A tyrosine on a beta strand, neighbored by an arginine and two glutamates, is the landmark of this site on a LytTR family transcriptional regulator from Bacillota. Facing it is a helical minibinder of 88 residues. The structures and binding effects described here may be plausible, but all are computed and none is measured.

Target sequence: MKIEIKIDETAKEPRLIIMTDRITDEVERITRLIGEIGEEPADGETGPPGESAPGFIAGFSEDRAVLLPTADIIRVYSSGGKVYAQTRGGEFTLRLRLYELESRLCGNGEGFVRISNSEIINLNQAESFDLSLAGTIMVMLKNGDAAYVSRRYVSKIKRVLGI

Starting binder: QDEDREALREFAREMLRFLDRIEKAAAKHRKNPEAQRAFRRMEREIARSHFAFKRIRKNGGPKAARRFERRFVRRYERAFRRFERRFQ

Modelled complex:
Amino acid sequence: MKIEIKIDETAKEPRLIIMTDRITDEVERITRLIGEIGEEPADGETGPPGESAPGFIAGFSEDRAVLLPTADIIRVYSSGGKVYAQTRGGEFTLRLRLYELESRLCGNGEGFVRISNSEIINLNQAESFDLSLAGTIMVMLKNGDAAYVSRRYVSKIKRVLGI
Amino acid sequence: QDEDREALREFAREMLRFLDRIEKAAAKHRKNPEAQRAFRRMEREIARSHFAFKRIRKNGGPKAARRFERRFVRRYERAFRRFERRFQ
């Protein structure tokens, strides 16, 4: 594997691009490691003071791997044996199982909550909750989409919302 | 106001009925990825329809909302019949 760094004076933020003919196990491993770096502020690190980097998750679209800032993720869900992240910039396949994503996202204070056996939403991307229905909660997302909270998860989301 | 809440409850009963049917169908076809994607799409459309119904009733009144409800029910009954032919 060849690593190349290009300086682009017009760049607003760094980008990572993996040029590959196919998604191999090596590519998947690299993207996982890079995603972990974004989530792992070293406690014993003694460098200059700096802001914590936001968390990242590797997303896949066609032939590309992209680091997704967790703040940009609207929801994560499983469908047809695959796991997806929805963002304003598009939808990406994830190479983690939903329970692994729950462990990474829901306990870190970033506002993610599991709403069903198959879905996690980002509360920072929720616009409103409709509580008027018995046995469920309907969620309006800021992107104009919607979700429903399954019966088993209603108590959990009420606790998170403080209601 | 009371009429609006009652209309929303009626629509919600239909919506929850379809969600229940989807959940049962998804369990039955657990190992079929194409079926699971179709069920997921239908679930999302039903969730969006909840807020669409509220908006249509607010902006277009009771007639527009009832027309939307009839179209929604008809479309989803048709979708379930198509599913039964394809996956059963």

The binder's second helix runs from the target's Tyr77 across to Met138 and Asp130, while its first helix reaches Leu133 and Tyr148. Every substitution is made in the binder. Each variant is compared with the parent sequence, the best design so far, and replaces it only by doing better.

Does R44W compromise binding?

Prediction: It doesn't; it strengthens it greatly. The binder's Arg44, on the second helix, forms a salt bridge with the target's Glu91 but also lies against Tyr77 and the like-charged Arg75. Tryptophan gives up the bridge, keeps both neighbors and hydrogen-bonds to the target's Glu119. The gain probably comes from replacing a repelled charge with a broad ring that suits both tyrosine and arginine. R44W joins the parent sequence.

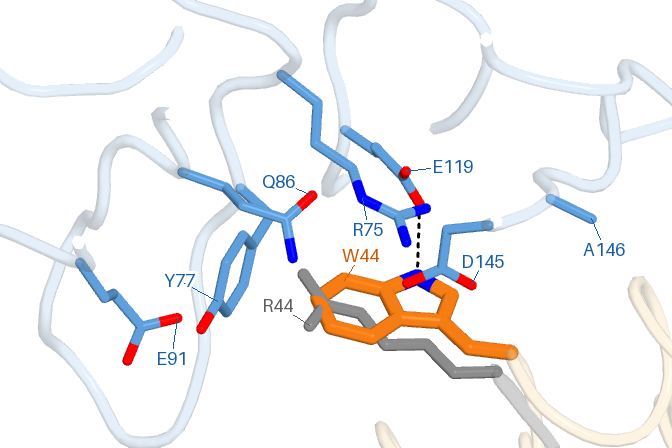
R44W near the target's Arg75, Tyr77 and Glu119, with the old side chain in gray, the new one in orange and target residues in blue. The close-ups each come from a single predicted structure, whose polar contacts are dashed; the discussion ignores those that don't recur across predictions.

If we swap in R40G, does the binder hold onto the target any differently?

Prediction: Yes, it loses hold badly. One turn before Trp44, the binder's Arg40 rests on the target's Tyr77, hydrogen-bonds to Ser118 and the Ser78 backbone, and pairs with Glu119. Glycine has no side chain for any of this and tends to loosen a helix. No reliable bound arrangement emerges.

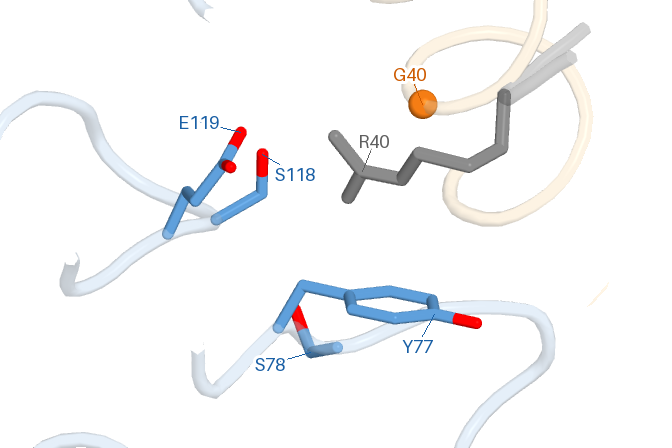
R40G beside the target's Tyr77, Ser78, Ser118 and Glu119.

What is the binding outcome of L16E/R40N?

Prediction: Severely impaired binding. The binder's Leu16, on the first helix, sits against the target's Thr136 and Tyr148, where glutamate would put a charge in place of a greasy contact. Asparagine at 40 is neutral and probably too short to reach the target's Glu119. Either could explain why the complex fails to settle.

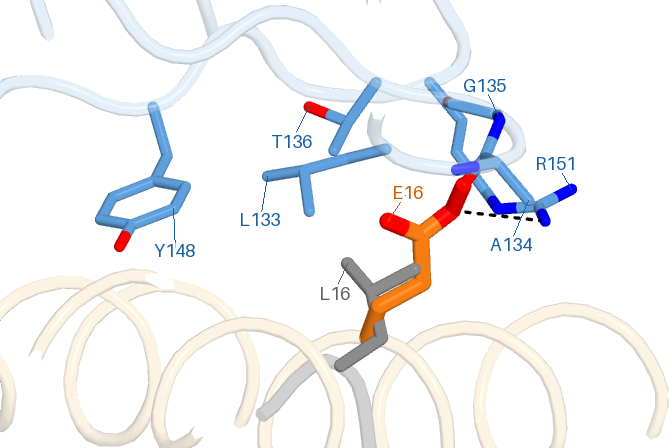
L16E near the target's Thr136 and Tyr148.

Quick check on Q36K/R37Y: gain, loss or wash?

Prediction: Loss. Early in the second helix, the binder's Lys36 keeps glutamine's contact with the target's Gly80 and makes a backbone hydrogen bond with Ser79. Where Arg37 only grazes the target's Ser79 and Tyr84, tyrosine meets Tyr77 and hydrogen-bonds to Glu91. These look like useful additions, so the contacts don't explain the decline.

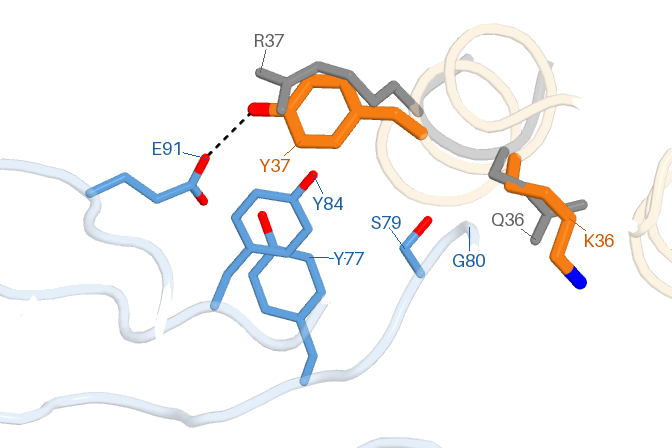
Q36K and R37Y with the target's Tyr77, Ser79, Gly80 and Glu91.

Does L19R/K54E help or hurt?

Prediction: It hurts a lot, and the binder shifts to a different pose. On the first helix, Arg19 loses leucine's contact with the target's Tyr148. On the second, the charge reversal removes Lys54's salt bridge to the target's Asp130, and Glu54 ends up by Ala146 and the like-charged Asp145. Both changes plausibly contribute.

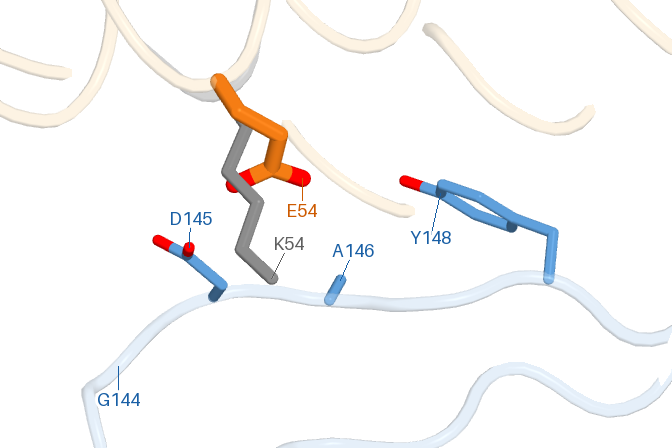
K54E near the target's Asp145 and Ala146, with the earlier binder overlaid on the variant's pose.

Does R48K compromise binding?

Prediction: No, binding is intact and about the same. The binder's Arg48 lies along the target's Asp145 and Ala146, forming a salt bridge with the aspartate, and lysine does likewise. Either long, positive side chain seems to serve. The parent sequence keeps arginine.

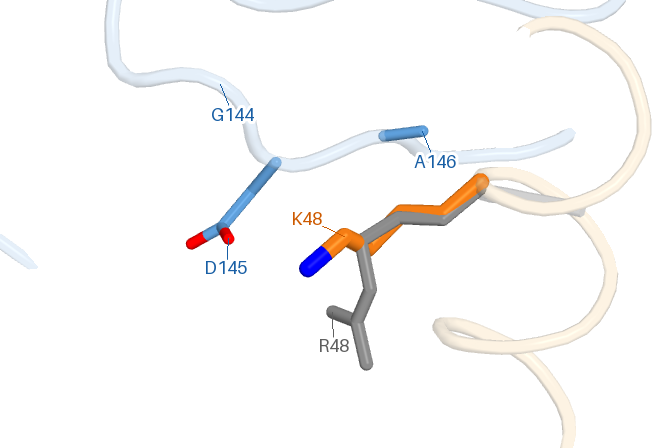
R48K beside the target's Gly144, Asp145 and Ala146.

With R37N/K54Y swapped in, does the binder's hold change?

Prediction: Yes, it weakens. The binder's Asn37 turns a glancing contact with the target's Ser79 into a closer one with a hydrogen bond. Tyr54, however, finds no lasting partner, and the salt bridge to the target's Asp130 disappears. That lost pair is the likelier cause, though the substitutions aren't tested apart.

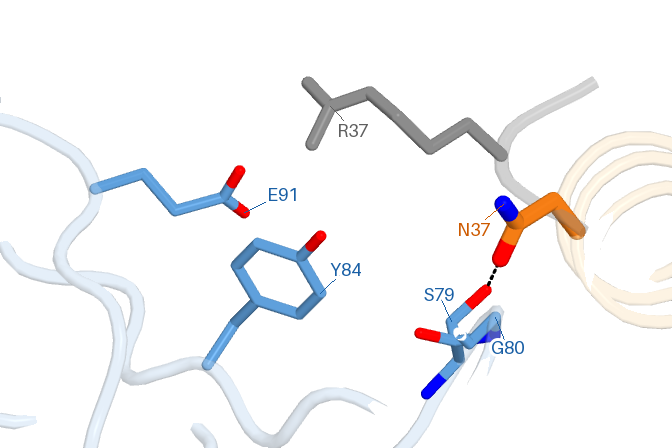
R37N near the target's Ser79, Gly80 and Tyr84.

How would you characterize the binding outcome of R40Y/A47L?

Prediction: Greatly impaired binding, with no dependable placement on the target. Tyrosine at binder position 40 cannot reproduce arginine's charge pairing with the target's Glu119. Midway along the same helix, Ala47 fits against the target's Ala146 and Ala147, where leucine may be too bulky.

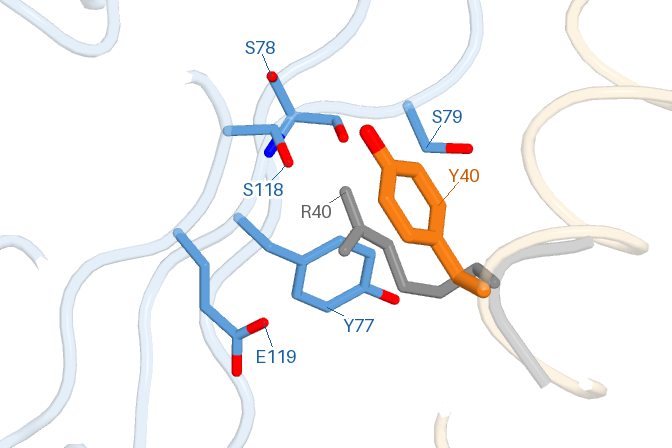
R40Y, overlaid on the parent's pose, near the target's Tyr77, Ser118 and Glu119.

Is L16N/R30Y/R40E a gain, a loss or a wash?

Prediction: A large loss, leaving the bound arrangement uncertain. The binder's Arg30 sits in a loop with no persistent target contact, so suspicion falls on the other two positions. Asn16 offers a small polar group where leucine meets the target's Tyr148, and Glu40 would bring a negative charge toward the target's Glu119.

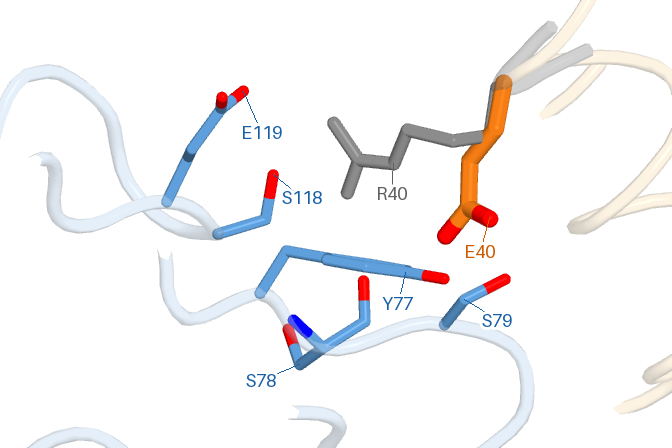
R40E, overlaid on the parent's pose, near the target's Tyr77, Ser118 and Glu119.

Does A12L/L16M/R30F help or hurt?

Prediction: It hurts badly, and no convincing complex forms. The binder's Ala12 touches the target's Leu133, and a leucine could crowd that spot. Met16 stays hydrophobic but trades leucine's branched shape for a flexible chain by the target's Thr136 and Tyr148. Phe30 adds an aromatic ring to the binder's loop. The blame can't be divided among them.

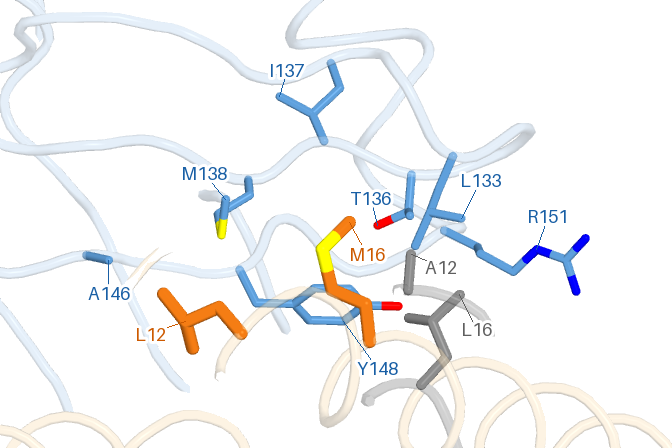
A12L and L16M near the target's Leu133, Thr136 and Tyr148.

Is binding compromised by W44M?

Prediction: Yes, it is weaker. The binder's Met44 still touches the target's Tyr77 but loses tryptophan's contact with Arg75 and its hydrogen bond to Glu119. The binder's Arg40 also loses its bond to the target's Ser78 backbone and moves near the like-charged Arg75. A few new contacts elsewhere don't compensate. Hydrophobicity alone seems insufficient here, and tryptophan's breadth and ring NH probably matter.

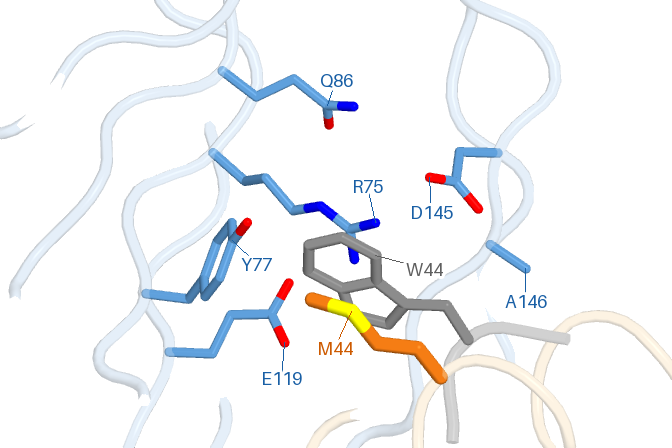
W44M beside the target's Arg75, Tyr77 and Glu119.

If we swap in L16M/R48Y, does the binder hold on any differently?

Prediction: Yes, far more poorly, with no trustworthy pose. Tyrosine at binder position 48 lacks the charge that lets arginine or lysine pair with the target's Asp145. Methionine again replaces the leucine facing the target's Tyr148, so the loss can't be pinned on position 48 alone.

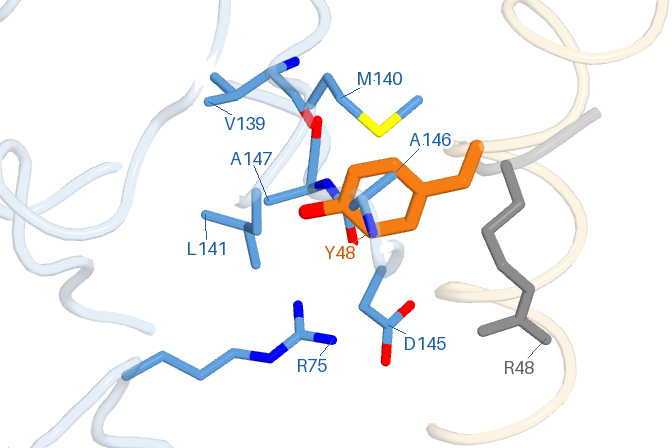
R48Y, overlaid on the parent's pose, near the target's Asp145 and Ala146.

What binding outcome follows from A12G/L19A/F51M?

Prediction: Strongly impaired binding. All three trim the binder's hydrophobic face. Gly12 only brushes the target's Leu133, and Ala19 no longer reaches Tyr148. On the second helix, Phe51 spreads over the target's Asp130, Met138, Val139, Met140 and Ala146, of which methionine keeps just Met140 and Ala146. The combined loss of buried surface is the likely cause.

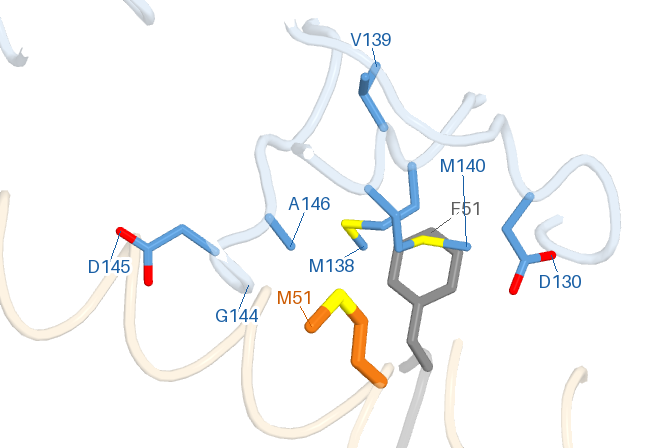
F51M among the target's Asp130, Met138, Val139, Met140 and Ala146.

Quick check on L16N/W44V/H50V: gain, loss or wash?

Prediction: A heavy loss, with no well-defined complex. The binder's Asn16 again removes the leucine contact with the target's Tyr148. Val44 is probably too short to cover the target's Arg75 and Tyr77, and Val50 cannot make histidine's hydrogen bond to the target's Asp130. Valine is also a poor helix former, which may compound the damage.

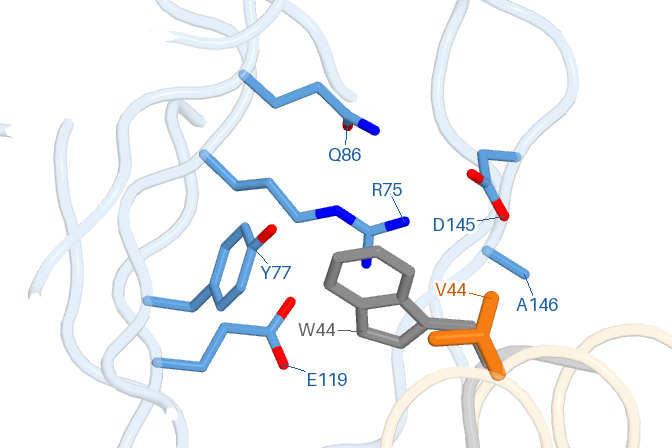
W44V, overlaid on the parent's pose, near the target's Arg75, Tyr77 and Glu119.

Does A26S/H50F help or hurt?

Prediction: It helps. The binder's Phe50 gives up histidine's hydrogen bond to the target's Asp130 but still lies against Asp130, Leu133 and Met138. The binder's Met15 also comes into contact with Met138. Position 26, on the first helix, has no regular target partner either way. A greasier ring beside leucine and methionine is the likely benefit, though it isn't tested alone. Both substitutions enter the parent sequence.

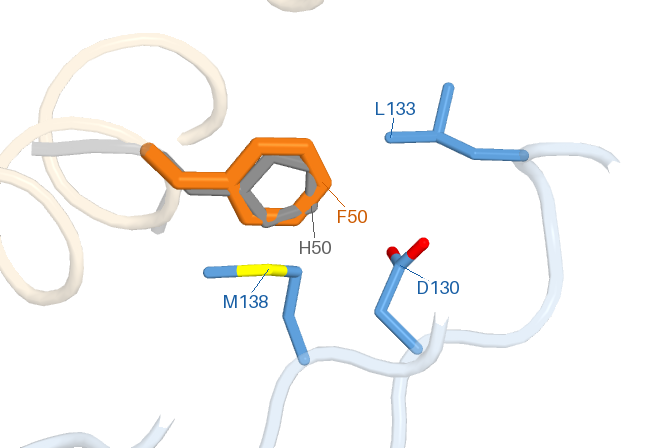
H50F with the target's Asp130, Leu133 and Met138.

Does A52Q compromise binding?

Prediction: Yes, severely. Neither alanine nor glutamine at this second-helix position keeps up a contact with the target. Elsewhere, the binder's Arg40 loses a hydrogen bond to the target's Ser118 backbone, and its Arg48 no longer lies snugly against Asp145. The larger side chain may disturb the binder's own packing, but the contacts don't account for so large a drop.

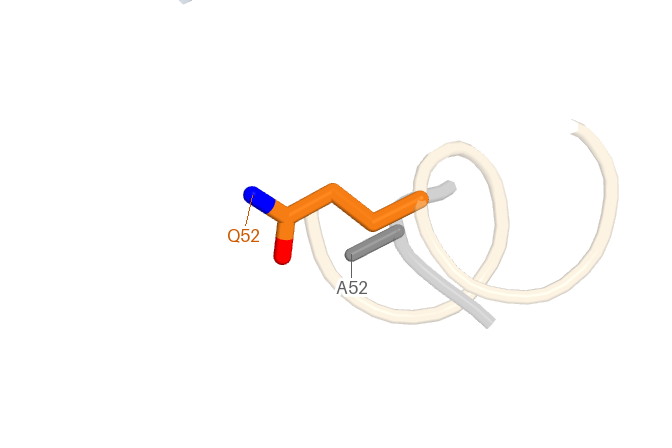
A52Q, with no target residue close enough to be drawn.

If we swap in Q36S/R40K/R48K, does the binder hold onto the target any differently?

Prediction: Yes, it holds on better. The binder's Lys40 loses arginine's backbone hydrogen bonds but keeps the target's Tyr77, the Ser118 hydrogen bond and the Glu119 salt bridge. Lys48 preserves the bridge to the target's Asp145 and also touches Ala146. Ser36 rests against the target's Ser79, giving up glutamine's backbone bond there and its Gly80 contact.

Meanwhile, the binder's unchanged Arg37 gains a backbone hydrogen bond with Ser79, contact with Tyr84 and a salt bridge with Glu91. Smaller neighbors may let it settle in. R48K alone made little difference earlier, which points toward positions 36 and 40 without separating them. All three substitutions are carried forward.

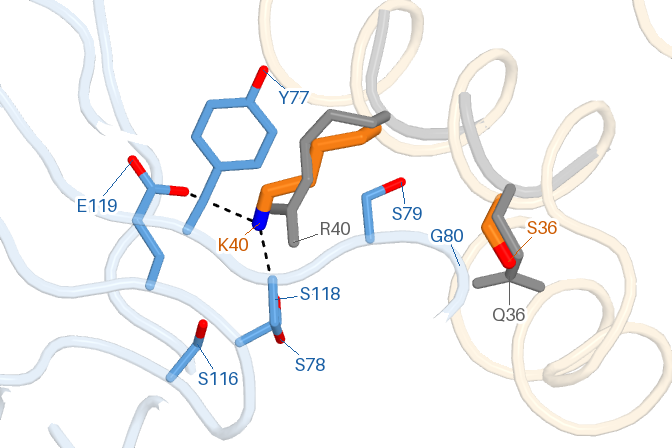
Q36S and R40K near the target's Tyr77, Ser79, Ser118 and Glu119.

How would you characterize the binding outcome of K40H/W44E?

Prediction: Greatly impaired binding, with no credible docked arrangement. At binder position 40, histidine is shorter than lysine and mostly uncharged, making it a poor partner for the target's Glu119. Glu44 might attract the target's Arg75, but it removes the ring covering Tyr77 and brings a negative charge near Glu119.

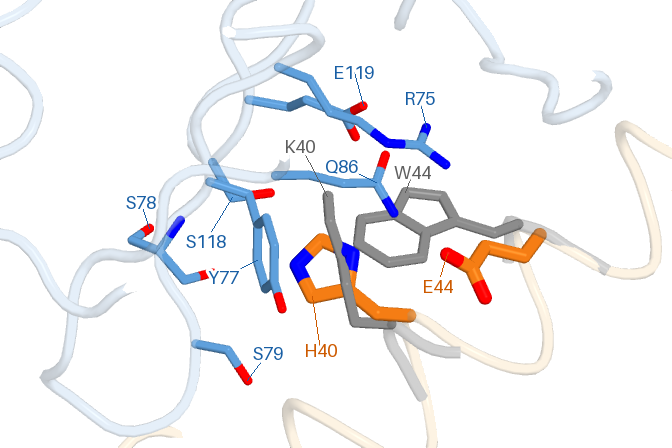
K40H and W44E, overlaid on the parent's pose, near the target's Arg75, Tyr77 and Glu119.

The best design overall carries A26S/Q36S/R40K/R44W/R48K/H50F. It is predicted to bind far better than the starting binder, and its interface is modelled with confidence.

Final binder: QDEDREALREFAREMLRFLDRIEKASAKHRKNPEASRAFKRMEWEIAKSFFAFKRIRKNGGPKAARRFERRFVRRYERAFRRFERRFQ

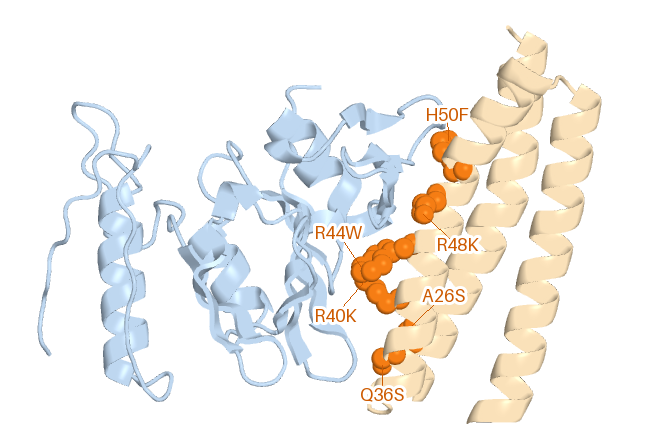
The final complex, with the target in pale blue, the binder in pale orange and side chains that differ from the start as orange spheres.

So what does this target want? Around its Tyr77, the predictions favor tryptophan at binder position 44, covering Arg75 and bonding to Glu119, and lysine or arginine at 40, reaching Ser118 and Glu119. These two positions have the most direct support. Positive side chains at 37, 48 and 54 appear to suit the target's Glu91, Asp145 and Asp130, respectively.

On evidence from combined substitutions, they also favor phenylalanines at binder positions 50 and 51 over the target's Met138 patch, leucines at 16 and 19 against Tyr148, and alanines at 12 and 47, where the fit looks tight.

They argue against short or neutral residues at 40, acidic ones at 40, 44 or 54, and thinning the hydrophobic face. Alanine is also best kept at 52, since even a position that doesn't touch the target can carry a large predicted cost.